The target is a PqqD family protein from Mucilaginibacter, possibly one domain of a longer chain.

Target sequence: MTHLNLPKKVKISDNVLFQQINNECVLLDMDSEQYFGLNDVGARIWQILSEDGDTEKALLQLLAEYETDETTLRTDFVNLLTELGNEKLIVIEN

The starting binder is a nanobody of 125 residues, numbered sequentially along the chain.

Starting binder sequence: QVQLQESGGGLVQAGGSLRLSCAASGGTGRIYAMGWFRQAPGKEREFVAASRLSVGSTYYADSVRGRFTISRDNAKNTVYLEMNSLKPEDTAVYYCAASTVLGSFGRIERDYDFWGQGTQVTVSS

Structure prediction before any mutation:
Amino acid sequence: MTHLNLPKKVKISDNVLFQQINNECVLLDMDSEQYFGLNDVGARIWQILSEDGDTEKALLQLLAEYETDETTLRTDFVNLLTELGNEKLIVIEN
Amino acid sequence: QVQLQESGGGLVQAGGSLRLSCAASGGTGRIYAMGWFRQAPGKEREFVAASRLSVGSTYYADSVRGRFTISRDNAKNTVYLEMNSLKPEDTAVYYCAASTVLGSFGRIERDYDFWGQGTQVTVSS
Repeated sequence: MTHLNLPKKVKISDNVLFQQINNECVLLDMDSEQYFGLNDVGARIWQILSEDGDTEKALLQLLAEYETDETTLRTDFVNLLTELGNEKLIVIEN
Repeated sequence: QVQLQESGGGLVQAGGSLRLSCAASGGTGRIYAMGWFRQAPGKEREFVAASRLSVGSTYYADSVRGRFTISRDNAKNTVYLEMNSLKPEDTAVYYCAASTVLGSFGRIERDYDFWGQGTQVTVSS
């Protein structure tokens, strides 16, 4: 699979809050009242996207922060964005 | 809360095949990934294969790529590991693992928060 599936931009959904509770990072969807756990990588990605939804910029920033190759990180990033979109935690914009 | 039950292990001659199954039950959240790790006697547990369940992506350790295939049945919350062209060095206890946390890429132990008890695979010469 290629990088052709990376959307250009994403937006954090309006009713989703990021919280740190007892050293754990979670997202709260206020519409569904559902919590979603985040690990350290997920929390960092969320913070980056909350500041700027441009996905290529986010990928470049992640490549500078994590020791992995671009093909692997791009694939993992696309998969995570898809998961976040499926849970309606972000809106994917092309 | 998530409980994982492995099955399908056993004794097989080199060159043979086995199919492992792992069924997930319990728990109230979504499982984002399920995978397999293995531990040979005296060695650290190592990654084998994983599937991201909602998106369908699969990952393999280099040592098993082309010989092992991970597949899934989302209706049963079950993953399978089809192991072909088995070698003596594949002998290990195979553990199923599941991740309920976003941000996990599914390649290392820390990505998984629930683990099965393991099933023994022994490959003889």

Both the complexes and the binding outcomes described here come from computation; nothing has been measured at the bench.

The site on the target combines a strand edge and loop (Phe36 to Asn39) with helical surface on either side. It offers apolar side chains, notably Phe36, Leu38, Val41, Leu73, Leu80 and Leu84, next to a row of acids, Asp76, Glu83 and Glu87. In the starting model, binder Arg30 and Tyr32 in CDR1 meet target Glu87. In CDR2, Arg52 forms a salt bridge with Glu83, Val55 packs against Asn79 and Thr82, and Ser57 and Tyr59 hydrogen-bond nearby. CDR3 covers the strand edge: Leu102 sits among the apolar residues and shares backbone hydrogen bonds with Gly37 and Asn39, while Phe105 reaches Val41 and Leu73.

## Step 1: CDR1, Tyr59 and Gly103

R30H + Y32H + Y59W + G103R is a far poorer predicted binder than the starting design, which remains the template. In the template, Arg30 and Tyr32 both engage target Glu87, Tyr59 hydrogen-bonds to Asp76 and Asn79, and the Gly103 backbone bonds to Asn39. The model of the mutant does not settle on a reliable placement, so its new contacts cannot be read. One plausible factor is that histidine, mostly neutral at physiological pH, is a weaker partner for Glu87 than arginine.

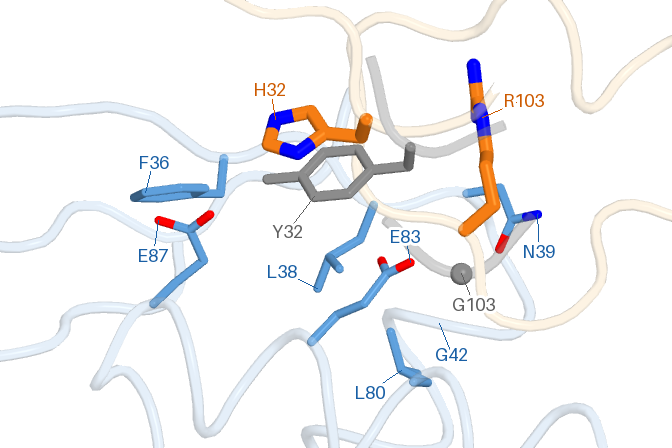
Close-up of Y32H and G103R, with the old side chains in gray, the new ones in orange, and target residues including Phe36, Asn39, Glu83 and Glu87 in blue. In every panel, a dashed line is a polar contact in that particular model; the description keeps to bonds found in a majority of the models.

## Step 2: Tyr32, Tyr59, Leu102 and Gly103

Y32P + Y59R + L102W + G103N ranks far lower by prediction, and the template is unchanged. Here too the modelled pose is untrustworthy. What is at stake is clear from the template: Tyr32 on Glu87, Tyr59 on Asp76 and Asn79, and Leu102 among Phe36, Leu38, Leu80 and Leu84. Proline has neither the hydroxyl nor the ring of Tyr32, which probably hurts, but four mutations arrive together and none can be singled out.

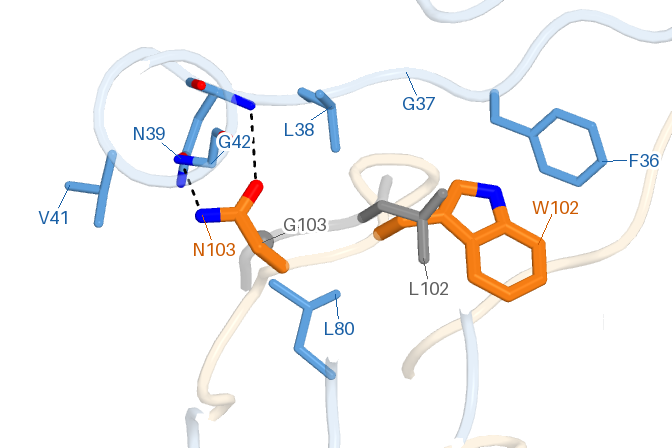
Close-up of L102W and G103N beside target residues Phe36, Gly37, Leu38, Asn39 and Leu80.

## Step 3: Ser104 and Gly106

S104I + G106L is a better predicted binder, and both mutations carry forward into a new template. Ser104 had only a hydrogen bond to target Asn39. Ile104 bonds to Asn39 through its backbone and also packs against Val41, Ile45, Asp76 and Leu80. Leu106 just grazes Asn39, where Gly106 had no steady contact. The likely reason for the gain is that an apolar side chain suits this largely apolar patch better than serine does. Around it, Ser54 picks up a hydrogen bond to Glu83, while Tyr59 loses its bond to Asn79.

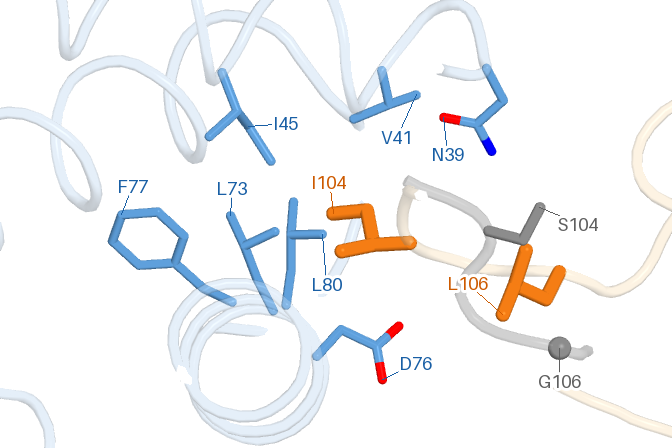
Close-up of S104I and G106L with target residues Asn39, Val41, Ile45, Asp76 and Leu80.

## Step 4: Arg52 and the CDR3 tip

R52L + G103R + F105M + L106F is predicted to bind much worse, so the template stays. Leu52 still packs on target Asn79 but gives up the salt bridge with Glu83. Met105 keeps only marginal contact with Thr68 and Asp76, where Phe105 had packed on Val41, Tyr66, Thr68 and Leu73. Arg103 rests on Asn39, and Phe106 finds no lasting partner. Removing a positive charge that faces Glu83 probably contributes to the loss.

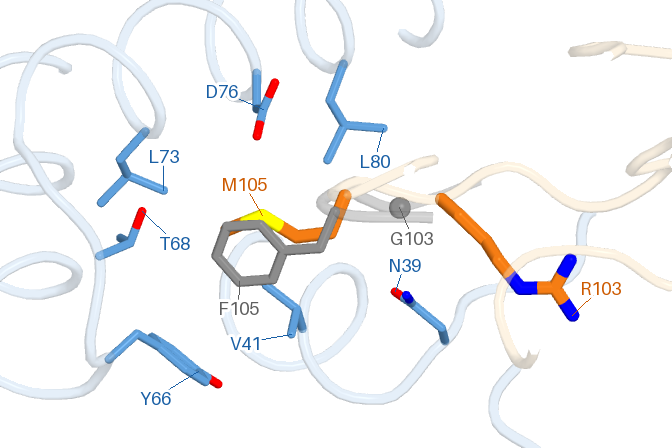
Close-up of F105M and G103R with target residues Asn39, Val41, Tyr66, Leu73 and Asp76.

## Step 5: Arg52, Ser57, Val101 and Arg110

R52H + S57R + V101I + R110H gives a plain predicted loss, and the template is kept. His52 retains a hydrogen bond to target Glu83 but not the salt bridge, and His110 loses the salt bridge that Arg110 makes with Asp40. Arg57 gains one with Asp76, and Ile101 shifts from Gly37 and Leu38 to Leu38 and Asn39. The new charge pair evidently does not make up the difference; weaker positive charge at 52 and 110 may be why.

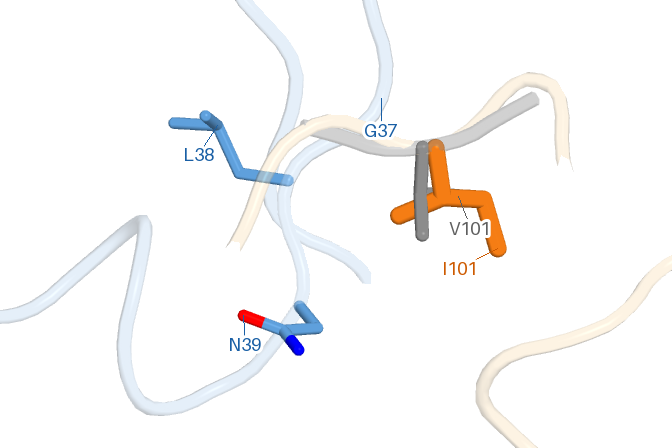
Close-up of V101I with target residues Gly37, Leu38 and Asn39.

## Step 6: Ile104 and Asp111

I104A + D111Y ranks about level with the template, which therefore stays as it is. Ala104 keeps the backbone hydrogen bond to target Asn39 and some packing on Val41 and Asp76, but no longer reaches Ile45 or Leu80. Tyr111 packs on Asn39 and Asp40 and hydrogen-bonds to Asp40. A small apolar residue may be tolerated at 104, though Tyr111 could be masking a cost.

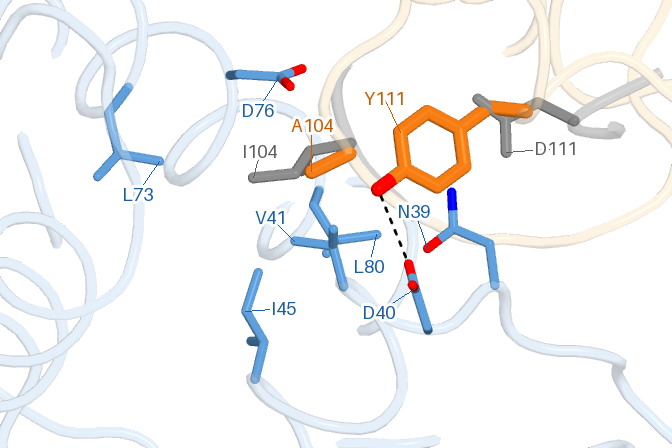
Close-up of I104A and D111Y with target residues Asn39, Asp40, Val41, Ile45 and Leu80.

## Step 7: Tyr32, Val55, Ile104 and Phe105

Y32R + V55T + I104S + F105Y is far inferior by the predicted score and is not adopted. The mutant has no dependable pose, so only the template's contacts can be discussed: Tyr32 with Glu87, Val55 with Asn79 and Thr82, and Ile104 and Phe105 with the apolar patch around Val41. Ser104 puts a polar group back into that patch, a likely contributor among four changes.

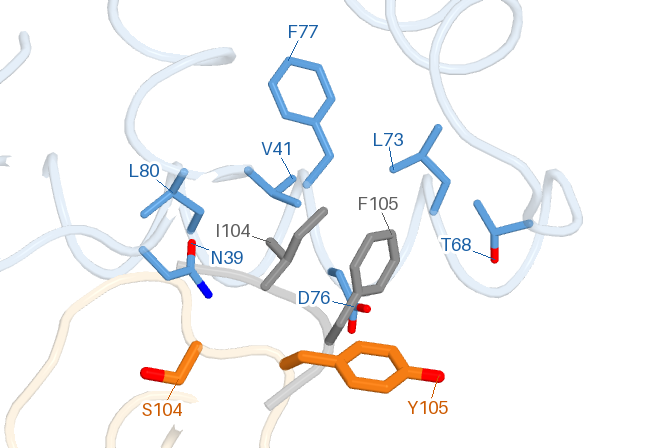
Close-up of I104S and F105Y with target residues Asn39, Val41, Leu73, Asp76 and Leu80.

## Step 8: Arg52, Tyr59, Phe105 and Asp111

R52P + Y59H + F105K + D111R produces a large predicted loss, leaving the template in place. The model is again too uncertain to show where the new side chains go. In the template, Arg52 pairs with target Glu83, Tyr59 contacts Asp76, and Asp111 hydrogen-bonds to Asn39. Proline cannot supply the charge that Arg52 offers to Glu83, which may be part of the problem.

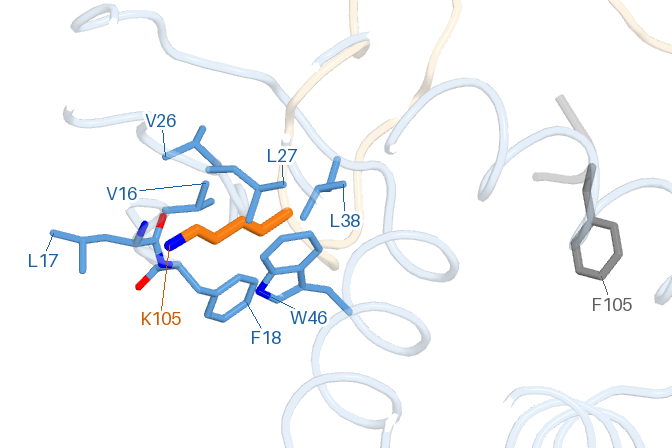
Close-up of F105K, laid onto the earlier design's pose, with target residues including Val16, Phe18, Leu38 and Trp46.

## Step 9: Val55, Val101, Phe105 and Glu109

V55T + V101L + F105Y + E109L is a poorer predicted binder, and nothing is carried forward. Thr55 keeps the packing on target Asn79 and Thr82 and adds a hydrogen bond to Asn79. Leu101 moves onto Gly37 and Asn39. Tyr105 loses nearly all of Phe105's contacts, and residue 109 touches nothing steadily in either form. The contacts are a mixture of gains and losses and do not settle which mutation is responsible.

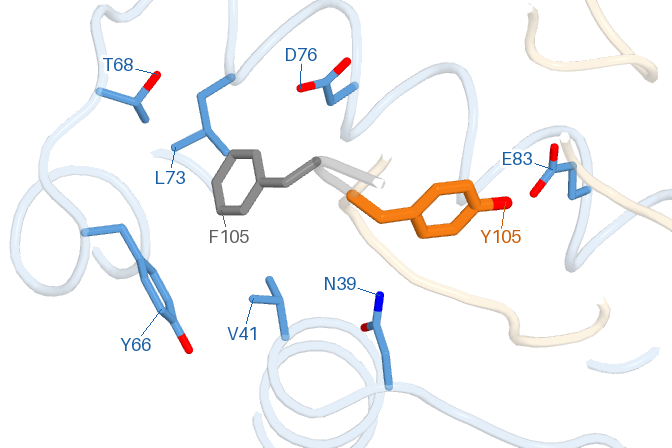
Close-up of F105Y with target residues Val41, Tyr66, Thr68, Leu73 and Asp76.

## Step 10: Arg52, Ser54, Val55 and Phe105

R52T + S54Y + V55N + F105R is predicted to bind far worse, and the template holds. Tyr54 looks productive, packing on target Glu83 and Asn86 and hydrogen-bonding to Glu87, and Asn55 bonds to Asn79. Against that, Thr52 has only fleeting contact with Asn79 and Glu83, and Arg105 keeps just Val41. Losing the charge at 52 is again a reasonable suspect, though not an isolated one.

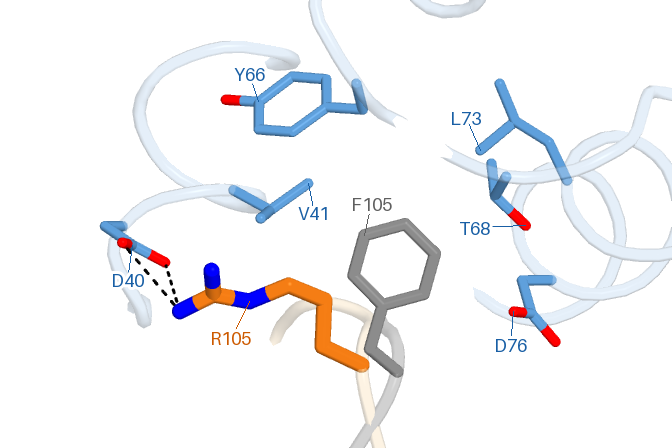
Close-up of F105R with target residues Asp40, Val41, Tyr66, Leu73 and Asp76.

## Step 11: Tyr32 and Gly103

Y32F + G103Y ranks far lower by prediction, so the template survives. Phe32 turns to target Phe36 and makes no contact with Glu87, where Tyr32 had both packed and hydrogen-bonded. Tyr103 packs on Asn39, and neighbouring Leu102 loses its backbone hydrogen bond to Asn39 and its packing on Leu80. Phenylalanine lacks the hydroxyl needed to replace Tyr32's hydrogen bond, which probably matters; the share due to Tyr103 is unknown.

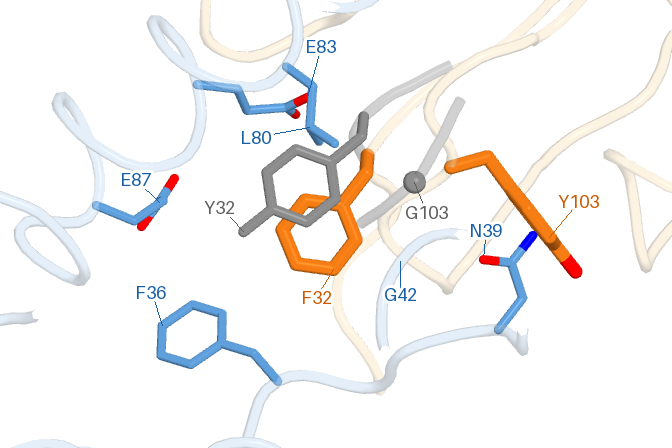
Close-up of Y32F and G103Y with target residues Phe36, Asn39, Leu80, Glu83 and Glu87.

## Step 12: Phe105 and Arg110

F105Y + R110D is a plain predicted loss, and the template does not change. Tyr105 keeps the backbone hydrogen bond to target Asp76 but not Phe105's packing. Asp110 gives up the salt bridge between Arg110 and Asp40. Placing a negative charge where a positive one faced an acid is the likelier source of trouble, although the two mutations are not separated.

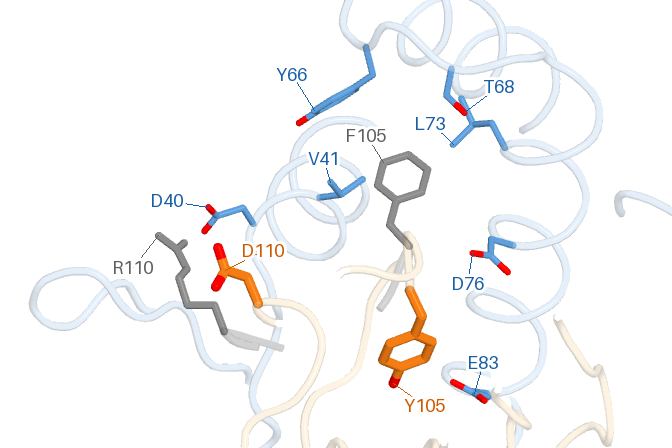
Close-up of F105Y and R110D with target residues Asp40, Val41, Tyr66, Leu73 and Asp76.

## Step 13: Gly29, Ser54, Val55 and Val101

G29S + S54I + V55T + V101I is superior by the predicted score, and all four mutations join the template. Ile54 exchanges Ser54's hydrogen bond to target Glu83 for packing against it. Thr55 keeps Val55's packing and adds a hydrogen bond to Asn79, Ile101 packs on Leu38 and Asn39, and Tyr59 regains its bond to Asn79. Ser29 has no steady contact. Threonine's ability to pack and hydrogen-bond at once may help, but V55T and V101I each appear in losing sets too, so the credit belongs to the combination.

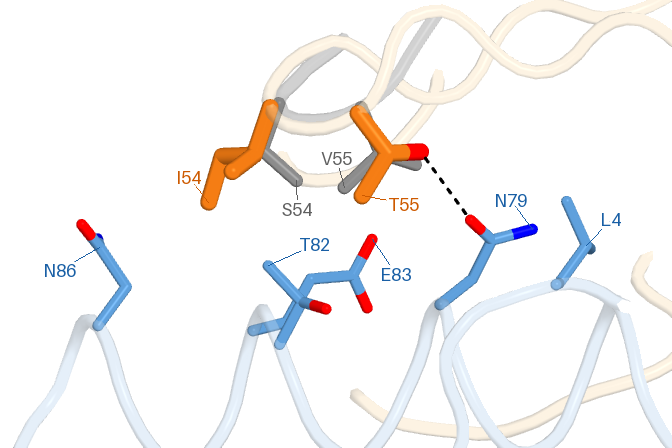
Close-up of V55T and S54I with target residues Leu4, Asn79, Thr82, Glu83 and Asn86.

## Step 14: Ala33 and the CDR3 tip

A33L + F105G + L106N + I108G is a better predicted binder, and the whole set enters the template. The contacts do not explain this. Gly105 abandons Phe105's packing on target Val41, Tyr66, Thr68 and Leu73 along with its bond to Asp76; Asn106 only brushes Asp76; residues 33 and 108 touch nothing steadily before or after. Arg52, Tyr59 and Ile104 each lose some packing as well. The result does suggest that Phe105's contacts are dispensable in this context.

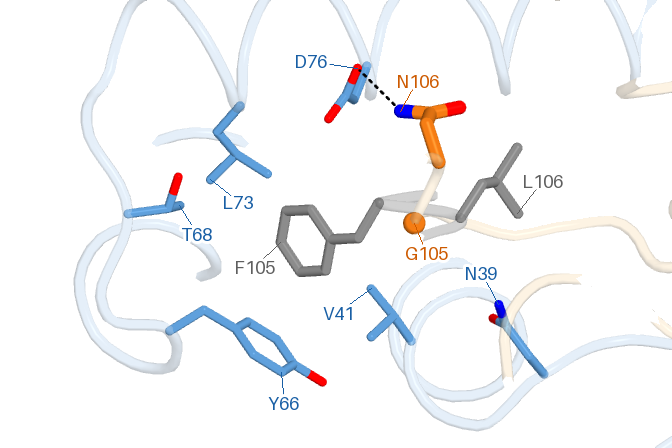
Close-up of F105G and L106N with target residues Asn39, Val41, Tyr66, Leu73 and Asp76.

## Step 15: Tyr32, Thr55, Gly103 and Ile104

Y32H + T55G + G103N + I104S brings a large predicted loss, and the template is retained. No trustworthy pose emerges. The template has Tyr32 on target Glu83 and Glu87, Thr55 on Asn79 and Thr82, and Ile104 on Val41, Ile45 and Asp76. Glycine has no side chain with which to replace Thr55's contacts, a probable cost alongside the other three changes.

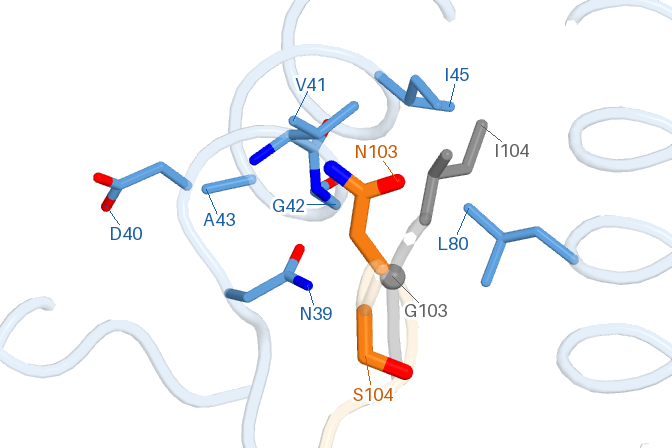
Close-up of I104S and G103N, laid onto the earlier design's pose, with target residues Asn39, Val41, Gly42, Ile45 and Leu80.

## Step 16: Arg52, Leu102, Gly103 and Ile104

R52T + L102Y + G103R + I104V is a much poorer predicted binder, and the template stands. The modelled interface is unreliable, so the fate of each contact is unknown. Thr52 cannot form Arg52's salt bridge with target Glu83, which plausibly counts against the set. Valine at 104 is still apolar, and nothing here shows whether it is harmful in itself.

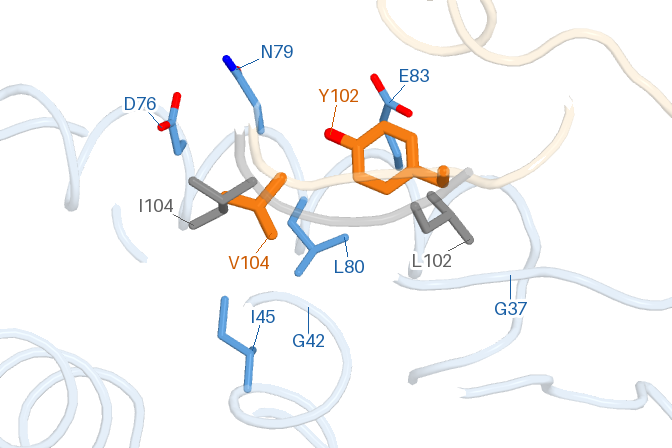
Close-up of L102Y and I104V with target residues Gly37, Ile45, Asp76, Leu80 and Glu83.

## Step 17: Arg52, Tyr59, Ile101 and Leu102

R52M + Y59E + I101Q + L102F is predicted to bind far worse, and the template is left intact. Phe102 actually spreads over more of the target, including Phe36, Leu38, Leu80 and Leu84, and keeps its backbone bonds to Gly37 and Asn39. Met52, however, loses the salt bridge with Glu83, and Glu59 sits close to Asp76. Repulsion between those two like charges is a likely contributor, and the wider packing does not offset the loss.

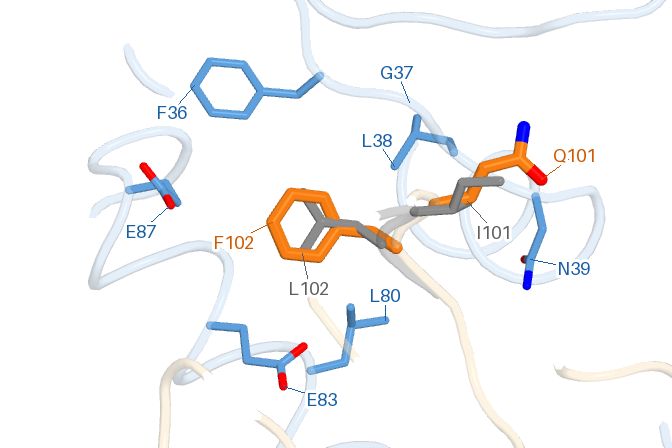
Close-up of L102F and I101Q with target residues Phe36, Leu38, Asn39, Leu80 and Glu83.

## The final design

The best design is the template set at step 14. It carries G29S + A33L + S54I + V55T + V101I + S104I + F105G + G106N + I108G and ranks far higher than the starting nanobody by prediction.

Final binder sequence: QVQLQESGGGLVQAGGSLRLSCAASGGTSRIYLMGWFRQAPGKEREFVAASRLITGSTYYADSVRGRFTISRDNAKNTVYLEMNSLKPEDTAVYYCAASTILGIGNRGERDYDFWGQGTQVTVSS

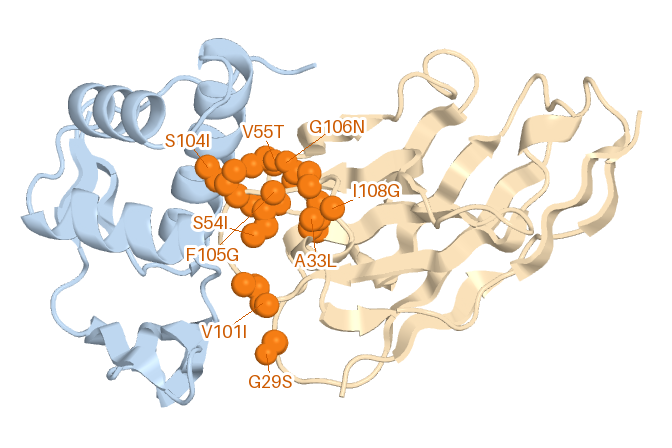
The whole final complex, with the target in pale blue, the binder in pale orange, and the side chains that differ from the start as orange spheres.

## What this target wants from a binder

The predictions favor positive charge facing the target's acids. Arg52 pairs with Glu83, and every set that replaces it, whether with Leu, His, Thr, Pro or Met, ranks lower. Arg30 pairs with Glu87 and was changed only once, in a losing set. Tyrosine is favored at 32, near Glu83 and Glu87, and at 59, near Asp76 and Asn79; all sets altering either one lose heavily. An acid at 59 looks especially unwise beside Asp76.

In CDR3, the predictions favor an apolar residue at 104, against Val41 and Ile45. Isoleucine is the best supported, alanine may be tolerated, and serine appears only in the starting design and in losing sets. Leu102 and Gly103 are best left alone: larger aromatics at 102, and Arg, Asn or Tyr at 103, occur only in heavy losses, though always in company. Keeping Arg110 near Asp40 also looks prudent.

Position 55 appears to suit a side chain that packs on Asn79 and Thr82, with threonine adding a hydrogen bond, and isoleucine fits at 54 and 101; the support for all three comes from a combined gain. Position 105 needs no large side chain in the final context, since glycine belongs to a winning set. More contact is not a dependable guide: Phe102 gains packing in a losing set, while step 14 sheds contacts and still ranks higher.